Designing a minibinder against an ESAT-6-like protein

Target, an ESAT-6-like protein from Nocardioidaceae: MSDNSLIVKEASIDDLETTLRTAAEDLRTFFTDLMDEVDRITAGWSAETGSKQAADRAARRMIDASGRAASVLETMATAVHNYGEEAHDIEVKNVAIVG

Starting binder, 93 residues: MSEFLKKLREAKGISPDELGEIILDRMEEVLKENLDPDSPGVKELLREIEEARNSPDKLELALAILFKVANELSEEEIVDMIFGFYADLKSVN

Predicted structure:
Amino acid sequence: MSDNSLIVKEASIDDLETTLRTAAEDLRTFFTDLMDEVDRITAGWSAETGSKQAADRAARRMIDASGRAASVLETMATAVHNYGEEAHDIEVKNVAIVG
Amino acid sequence: MSEFLKKLREAKGISPDELGEIILDRMEEVLKENLDPDSPGVKELLREIEEARNSPDKLELALAILFKVANELSEEEIVDMIFGFYADLKSVN
């Protein structure tokens, strides 16, 4: 019994790819906006304190990590796309034999 | 904060208190899963998280704690935390 939903239908594979690419864009947008709010919250902190410096460092690490997370989702989306292309090519060969 | 919160309210129906809870819950889970919960630094962060849950400034405090938590994590752990935040937000209707 197959428990592999990615092989069941080409439409399901396309939906998964779209979901992953949308999630990557959402992730970048969400964390960009979140870090803007963090900047607003810390705007009144003294720039010379260790707390402000630590907050700035953490913000940069979070922005960088969000970019890496989004890139992981894009890589997964590309792998799903390639799998779907392979399945589609098999289907096209079968149809072309008839046509 | 109004533009960020406006987008969350319109797209997800998430209040500032609810977003604060999501952030606090995720940070607590990350601390317990990746660090020693008995170390003094982690115990202090966990205590700050519990205090923030009871505060009228929950979201602001959650974001302030997030800086401290991020500084205790590796780059991979921060990436994992970000995935967790995103998943938690998508599960809210």

The site was a largely helical stretch of the target, with hydrophobic residues such as L27, F30, F31, L34, V38, I41 and M62, a loop tryptophan, W45, and the charged D26, D33, E37, R61 and R68. The binder met it mainly through helices 1, 4 and 5. All structures and changes in binding described here came from computation, and none was measured at the bench. Each mutant carried replacements in the binder and was compared with the working design, meaning the best one up to that point.

1. The first mutant changed I to K at position 78 and I to F at position 82. Predicted binding was weaker. In helix 5, I78 had rested on target R61, M62 and A65, and I82 on target L27, F31, A65 and S66. The mutant could not be placed reliably, so it is only an inference that a charge or a bulky ring disturbed this mostly nonpolar patch.

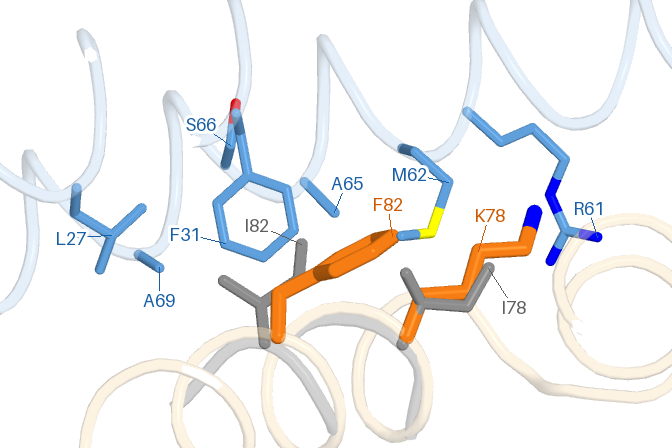
I to K at 78 and I to F at 82, overlaid on the earlier pose near target F31 and M62, with old side chains gray, new ones orange and target residues blue. These views use one predicted model apiece and draw its polar contacts as dashes; some don't hold up in repeat predictions, and the text doesn't count them.

2. Replacing E to A at position 60 and F to W at position 85 weakened predicted binding. Binder E60, in helix 4, had only grazed target I41, while F85, in helix 5, had leaned on target F31. No trustworthy pose emerged, though the larger tryptophan may have lacked room.

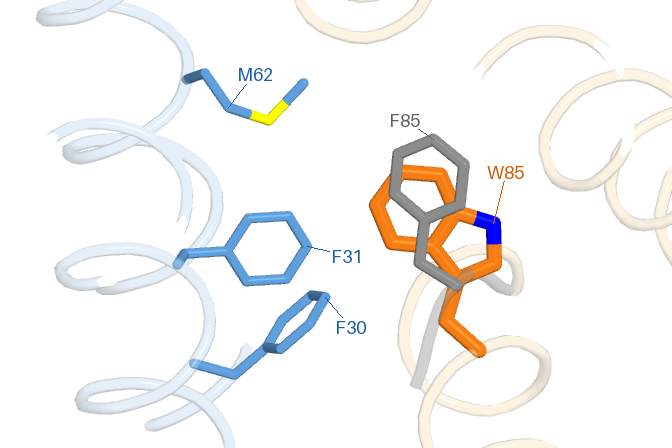
F to W at 85, beside target F30, F31 and M62.

3. With F to P at position 67 and F to L at position 83, predicted binding was much stronger, and this became the working design. In helix 4, F67 had covered target V38, W45, A55 and A58; proline kept only V38. In helix 5, L83 held target A69 but gave up V72 and L73. Elsewhere, binder N71 gained a hydrogen bond to the backbone of target A54, and binder F85 reached target L34. Shedding bulk perhaps let the helices settle better, but neither replacement was tested alone.

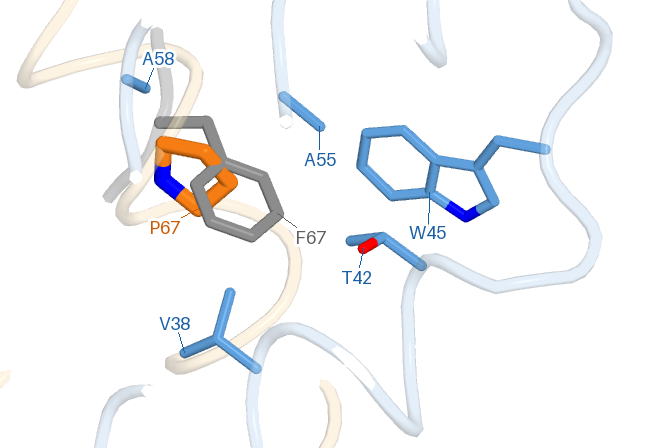
F to P at 67, among target V38, W45, A55 and A58.

4. This mutant combined A to W at position 70, N to V at position 71, I to E at position 82 and Y to K at position 86. Its predicted binding was much weaker, and its placement uncertain. In helix 4, A70 had touched target R61 and M62, and valine could not reproduce the side-chain hydrogen bond from N71 to target A54. In helix 5, charges replaced I82, formerly against target L27, F31 and M62, and Y86, formerly against target A23, D26 and L27. Burying charge is costly and may have contributed.

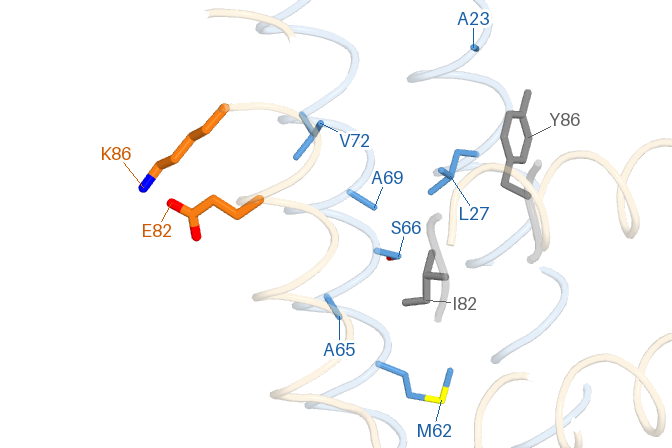
I to E at 82 and Y to K at 86, overlaid on the earlier pose near target A23, L27 and M62.

5. L to W at position 63 and V to L at position 79 left predicted binding much weaker. Binder L63, in helix 4, had nestled among target L34, E37, V38 and I41, and V79, in helix 5, among target A65, R68 and A69. Both side chains grew, which suggested crowding, but there was no dependable structure to check.

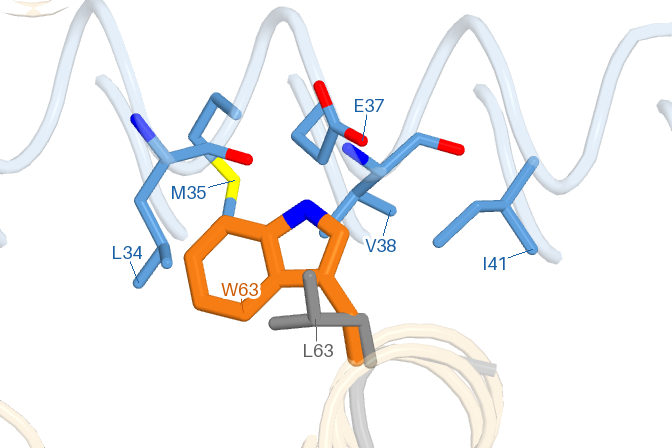
L to W at 63, overlaid on the earlier pose near target L34, V38 and I41.

6. Next came P to Y at position 67 and K to Y at position 90, for which predicted binding was much weaker. Binder Y67 extended beyond target V38 to T42, W45 and A55, and binder Y90 formed a hydrogen bond with target D26, which lysine had hardly met. However, in helix 1, F4 lost target L34 and E37, and binder K7 lost its salt bridge to target D33. The local gains apparently came at the expense of the wider fit.

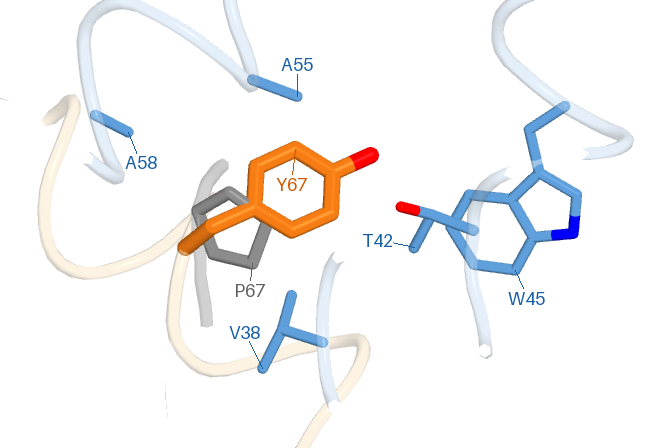
P to Y at 67, among target V38, T42, W45 and A55.

7. A to V at position 64, paired with I to V at position 82, gave much weaker predicted binding. In helix 4, V64 settled against target W45, which alanine had only skimmed. The shorter V82 kept target L27, F31 and S66 but lost M62 and A65, a plausible cost. Binder M81 picked up target M62, while helix 1 rearranged its contacts with target E37 and lost the bridge to D33, so the cause remained ambiguous.

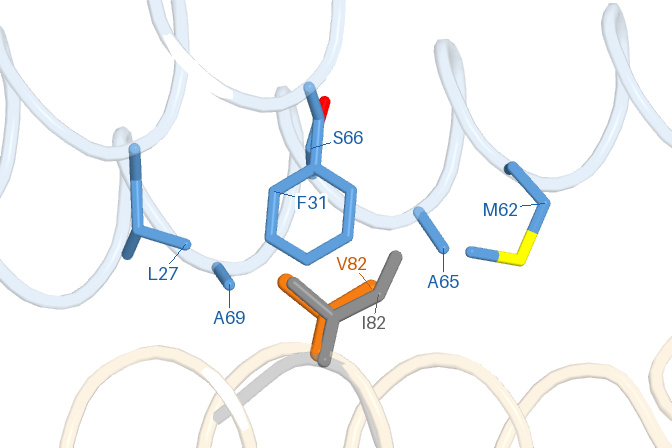
I to V at 82, among target L27, F31, M62 and A65.

8. A single replacement, L to Q at position 63, made predicted binding much weaker. Glutamine still touched target L34 and I41 but no longer E37 or V38, and binder F85 slipped off target L34. The loss belonged to position 63, probably because a polar amide was a poor partner for this aliphatic patch.

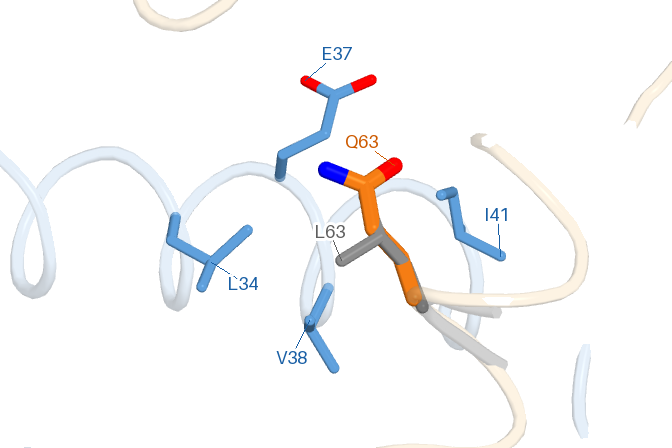
L to Q at 63, among target L34, E37, V38 and I41.

9. After K to D at position 7 and A to I at position 64, predicted binding was weaker. Aspartate ended the salt bridge from helix 1 to target D33 and may have been repelled by it. Binder I64 made fuller contact with target I41 and W45, although binder P67 lost target V38. Either replacement could have been responsible.

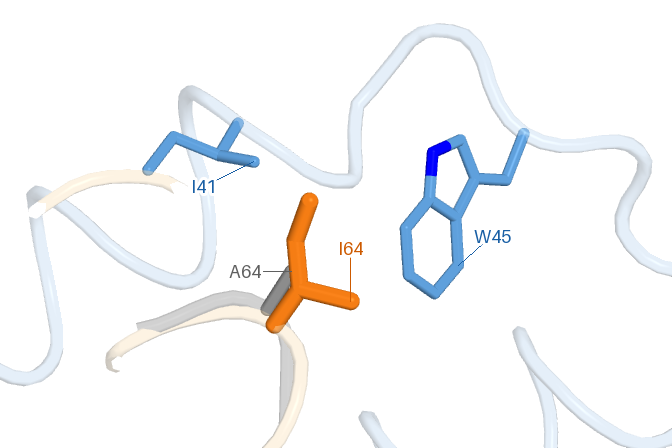
A to I at 64, beside target I41 and W45.

10. The mutant with F to M at position 4 and E to L at position 75 was predicted to bind much more weakly. Binder F4 had lain across target D33, L34 and E37, whereas methionine scarcely reached D33. In helix 5, L75 traded salt bridges with target R61 and R68 for simple packing against A65 and R68. Binder K7 also lost its bridge, so both packing and charge pairing probably suffered.

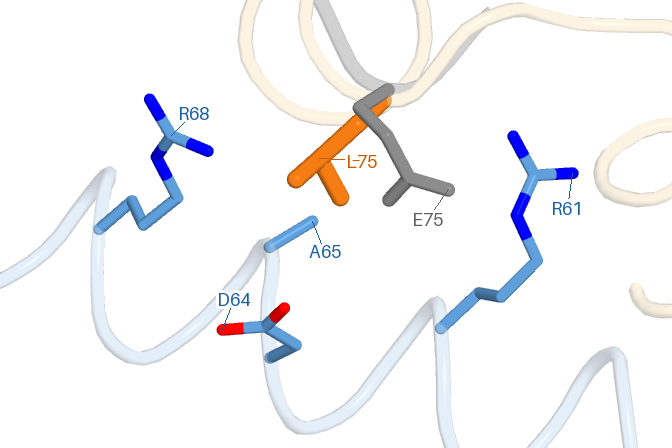
E to L at 75, near target R61, A65 and R68.

11. E to Q at position 75 and L to D at position 83 produced much weaker predicted binding, with no reliable pose. Glutamine lacked the charge that had paired with target R61 and R68, while aspartate put a charge where leucine had met target A69. Either mismatch might explain the drop.

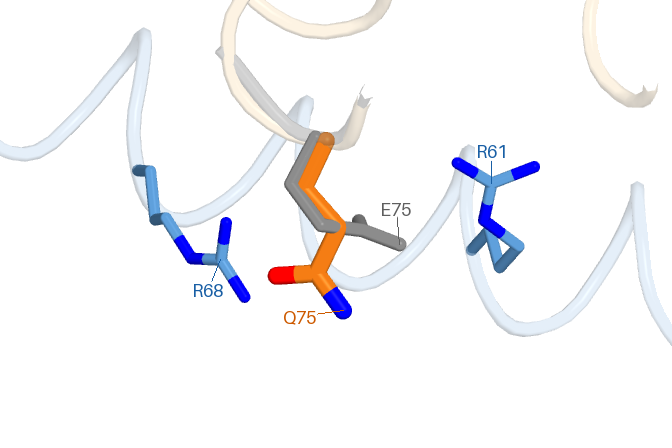
E to Q at 75, overlaid on the earlier pose near target R61 and R68.

12. This mutant carried L to I at position 66, A to G at position 70, L to F at position 83 and F to A at position 85. Predicted binding was much weaker, and the pose was unresolved. Binder L66 and A70 had shared target M62, binder L83 had met target A69, and binder F85 had covered target F31 and L34. Glycine may have loosened helix 4 and alanine left a gap, but the effects could not be separated.

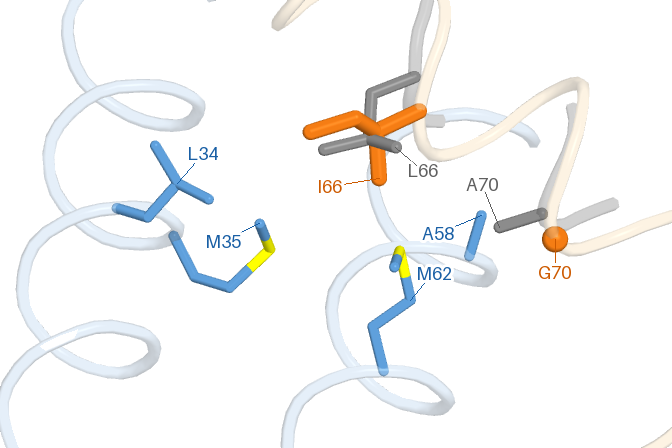
L to I at 66 and A to G at 70, near target A58 and M62.

13. On its own, I to L at position 78 strengthened predicted binding, and it entered the working design. Isoleucine had touched target R61, M62 and A65, and leucine touched only R61, so the contacts did not explain the gain. Leucine's greater preference for helices was one possible reason.

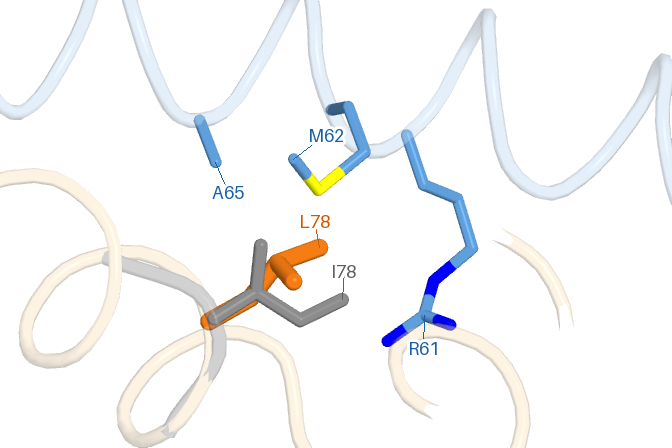
I to L at 78, beside target R61, M62 and A65.

14. K to R at position 7 and L to V at position 89 left predicted binding essentially unchanged, and the mutant was set aside. Arginine preserved the salt bridge to target D33. In helix 5, valine drew back from target F30, binder K90 gained a bridge to target D26, and binder I82 lost target L27. These shifts may have cancelled out.

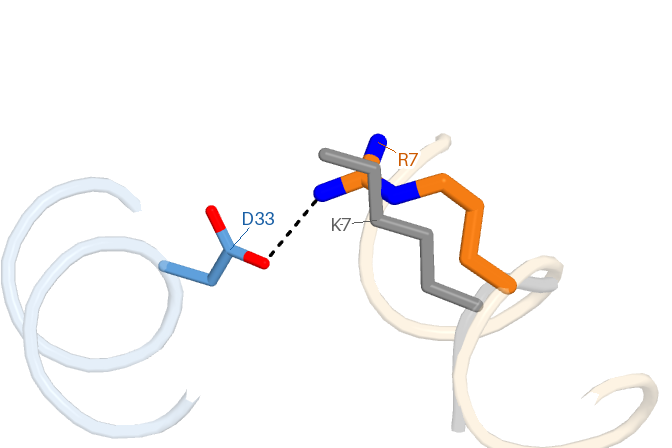
K to R at 7, beside target D33.

15. When P to L at position 67 accompanied L to V at position 89, predicted binding was stronger, and both were kept. Proline had by then touched target V38 and A55; leucine added A58 and A59. Binder V89 stayed on target F30, binder S2 and L5 engaged target E37, and binder K90 bridged to target D26. Since V89 had also appeared in a neutral mutant, L67 was the likelier contributor, perhaps filling space without an aromatic ring's rigid bulk.

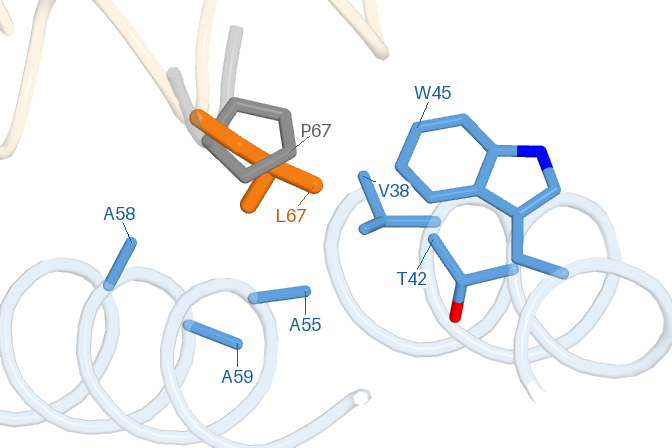
P to L at 67, among target V38, A55, A58 and A59.

16. The lone replacement E to D at position 75 led to much weaker predicted binding. Aspartate kept the salt bridge with target R68 but lost the one with R61. The pose shifted, and binder L63, L67 and I82 lost target E37, A55 and A69, respectively. Charge alone was evidently insufficient, and glutamate's extra methylene probably let it pair without displacing the binder.

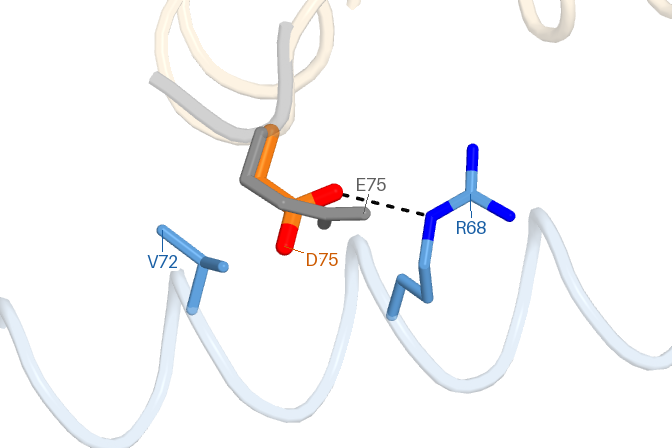
E to D at 75 near target R68 and V72, with the old binder overlaid on the new pose.

17. This mutant brought together L to F at position 59, A to L at position 64, V to I at position 79 and F to I at position 85. Predicted binding was stronger, and all were retained. In helix 4, F59 reached target L34 and E37 where leucine had made no lasting contact, and binder L64 added target I41 to W45. Binder I79 kept target A65, R68 and A69, and binder I85 kept target F31. Broader coverage by helix 4 may have outweighed binder L67 leaving target V38 and binder L78 leaving target M62, though no replacement was isolated.

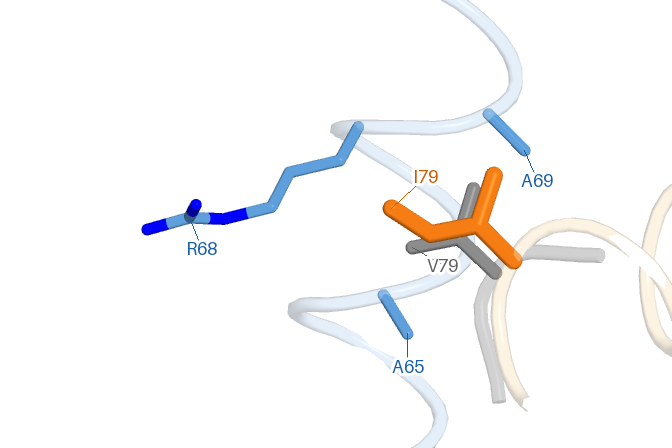
V to I at 79, beside target A65, R68 and A69.

Mutant 17 was the best design overall, with much stronger predicted binding than the start. Its new residues were F59, L64, L67, L78, I79, L83, I85 and V89.

Final sequence: MSEFLKKLREAKGISPDELGEIILDRMEEVLKENLDPDSPGVKELLREIEEARNSPDKFELALLILLKVANELSEEELIDMILGIYADVKSVN

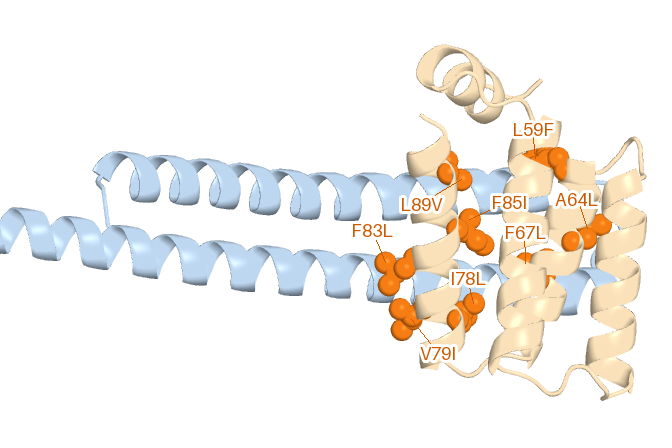
The final complex, with the target pale blue, the binder pale orange and side chains that differ from the start as orange spheres.

The predictions favored a broad, mostly aliphatic face on binder helices 4 and 5. On helix 4, this meant leucines at 63, 64 and 67, covering target V38, I41, W45 and the alanines around A58. On helix 5, it meant leucine at 78 and isoleucine at 82, the latter spanning target L27, F31 and M62, together with glutamate at 75 to reach the target's arginines, notably R68. Binder aromatics were accommodated at 4 and 59, near target L34 and E37, and at 86, where tyrosine hydrogen-bonded to target D26.

The clearest things to avoid, each predicted in isolation, were a polar glutamine at binder position 63 and a shorter acid at 75. Combined mutants argued more tentatively against aromatic rings at 67 and 83, tryptophan at 63 or 85, charges at 78, 82 or 83, and either shrinking or enlarging the side chain at 82.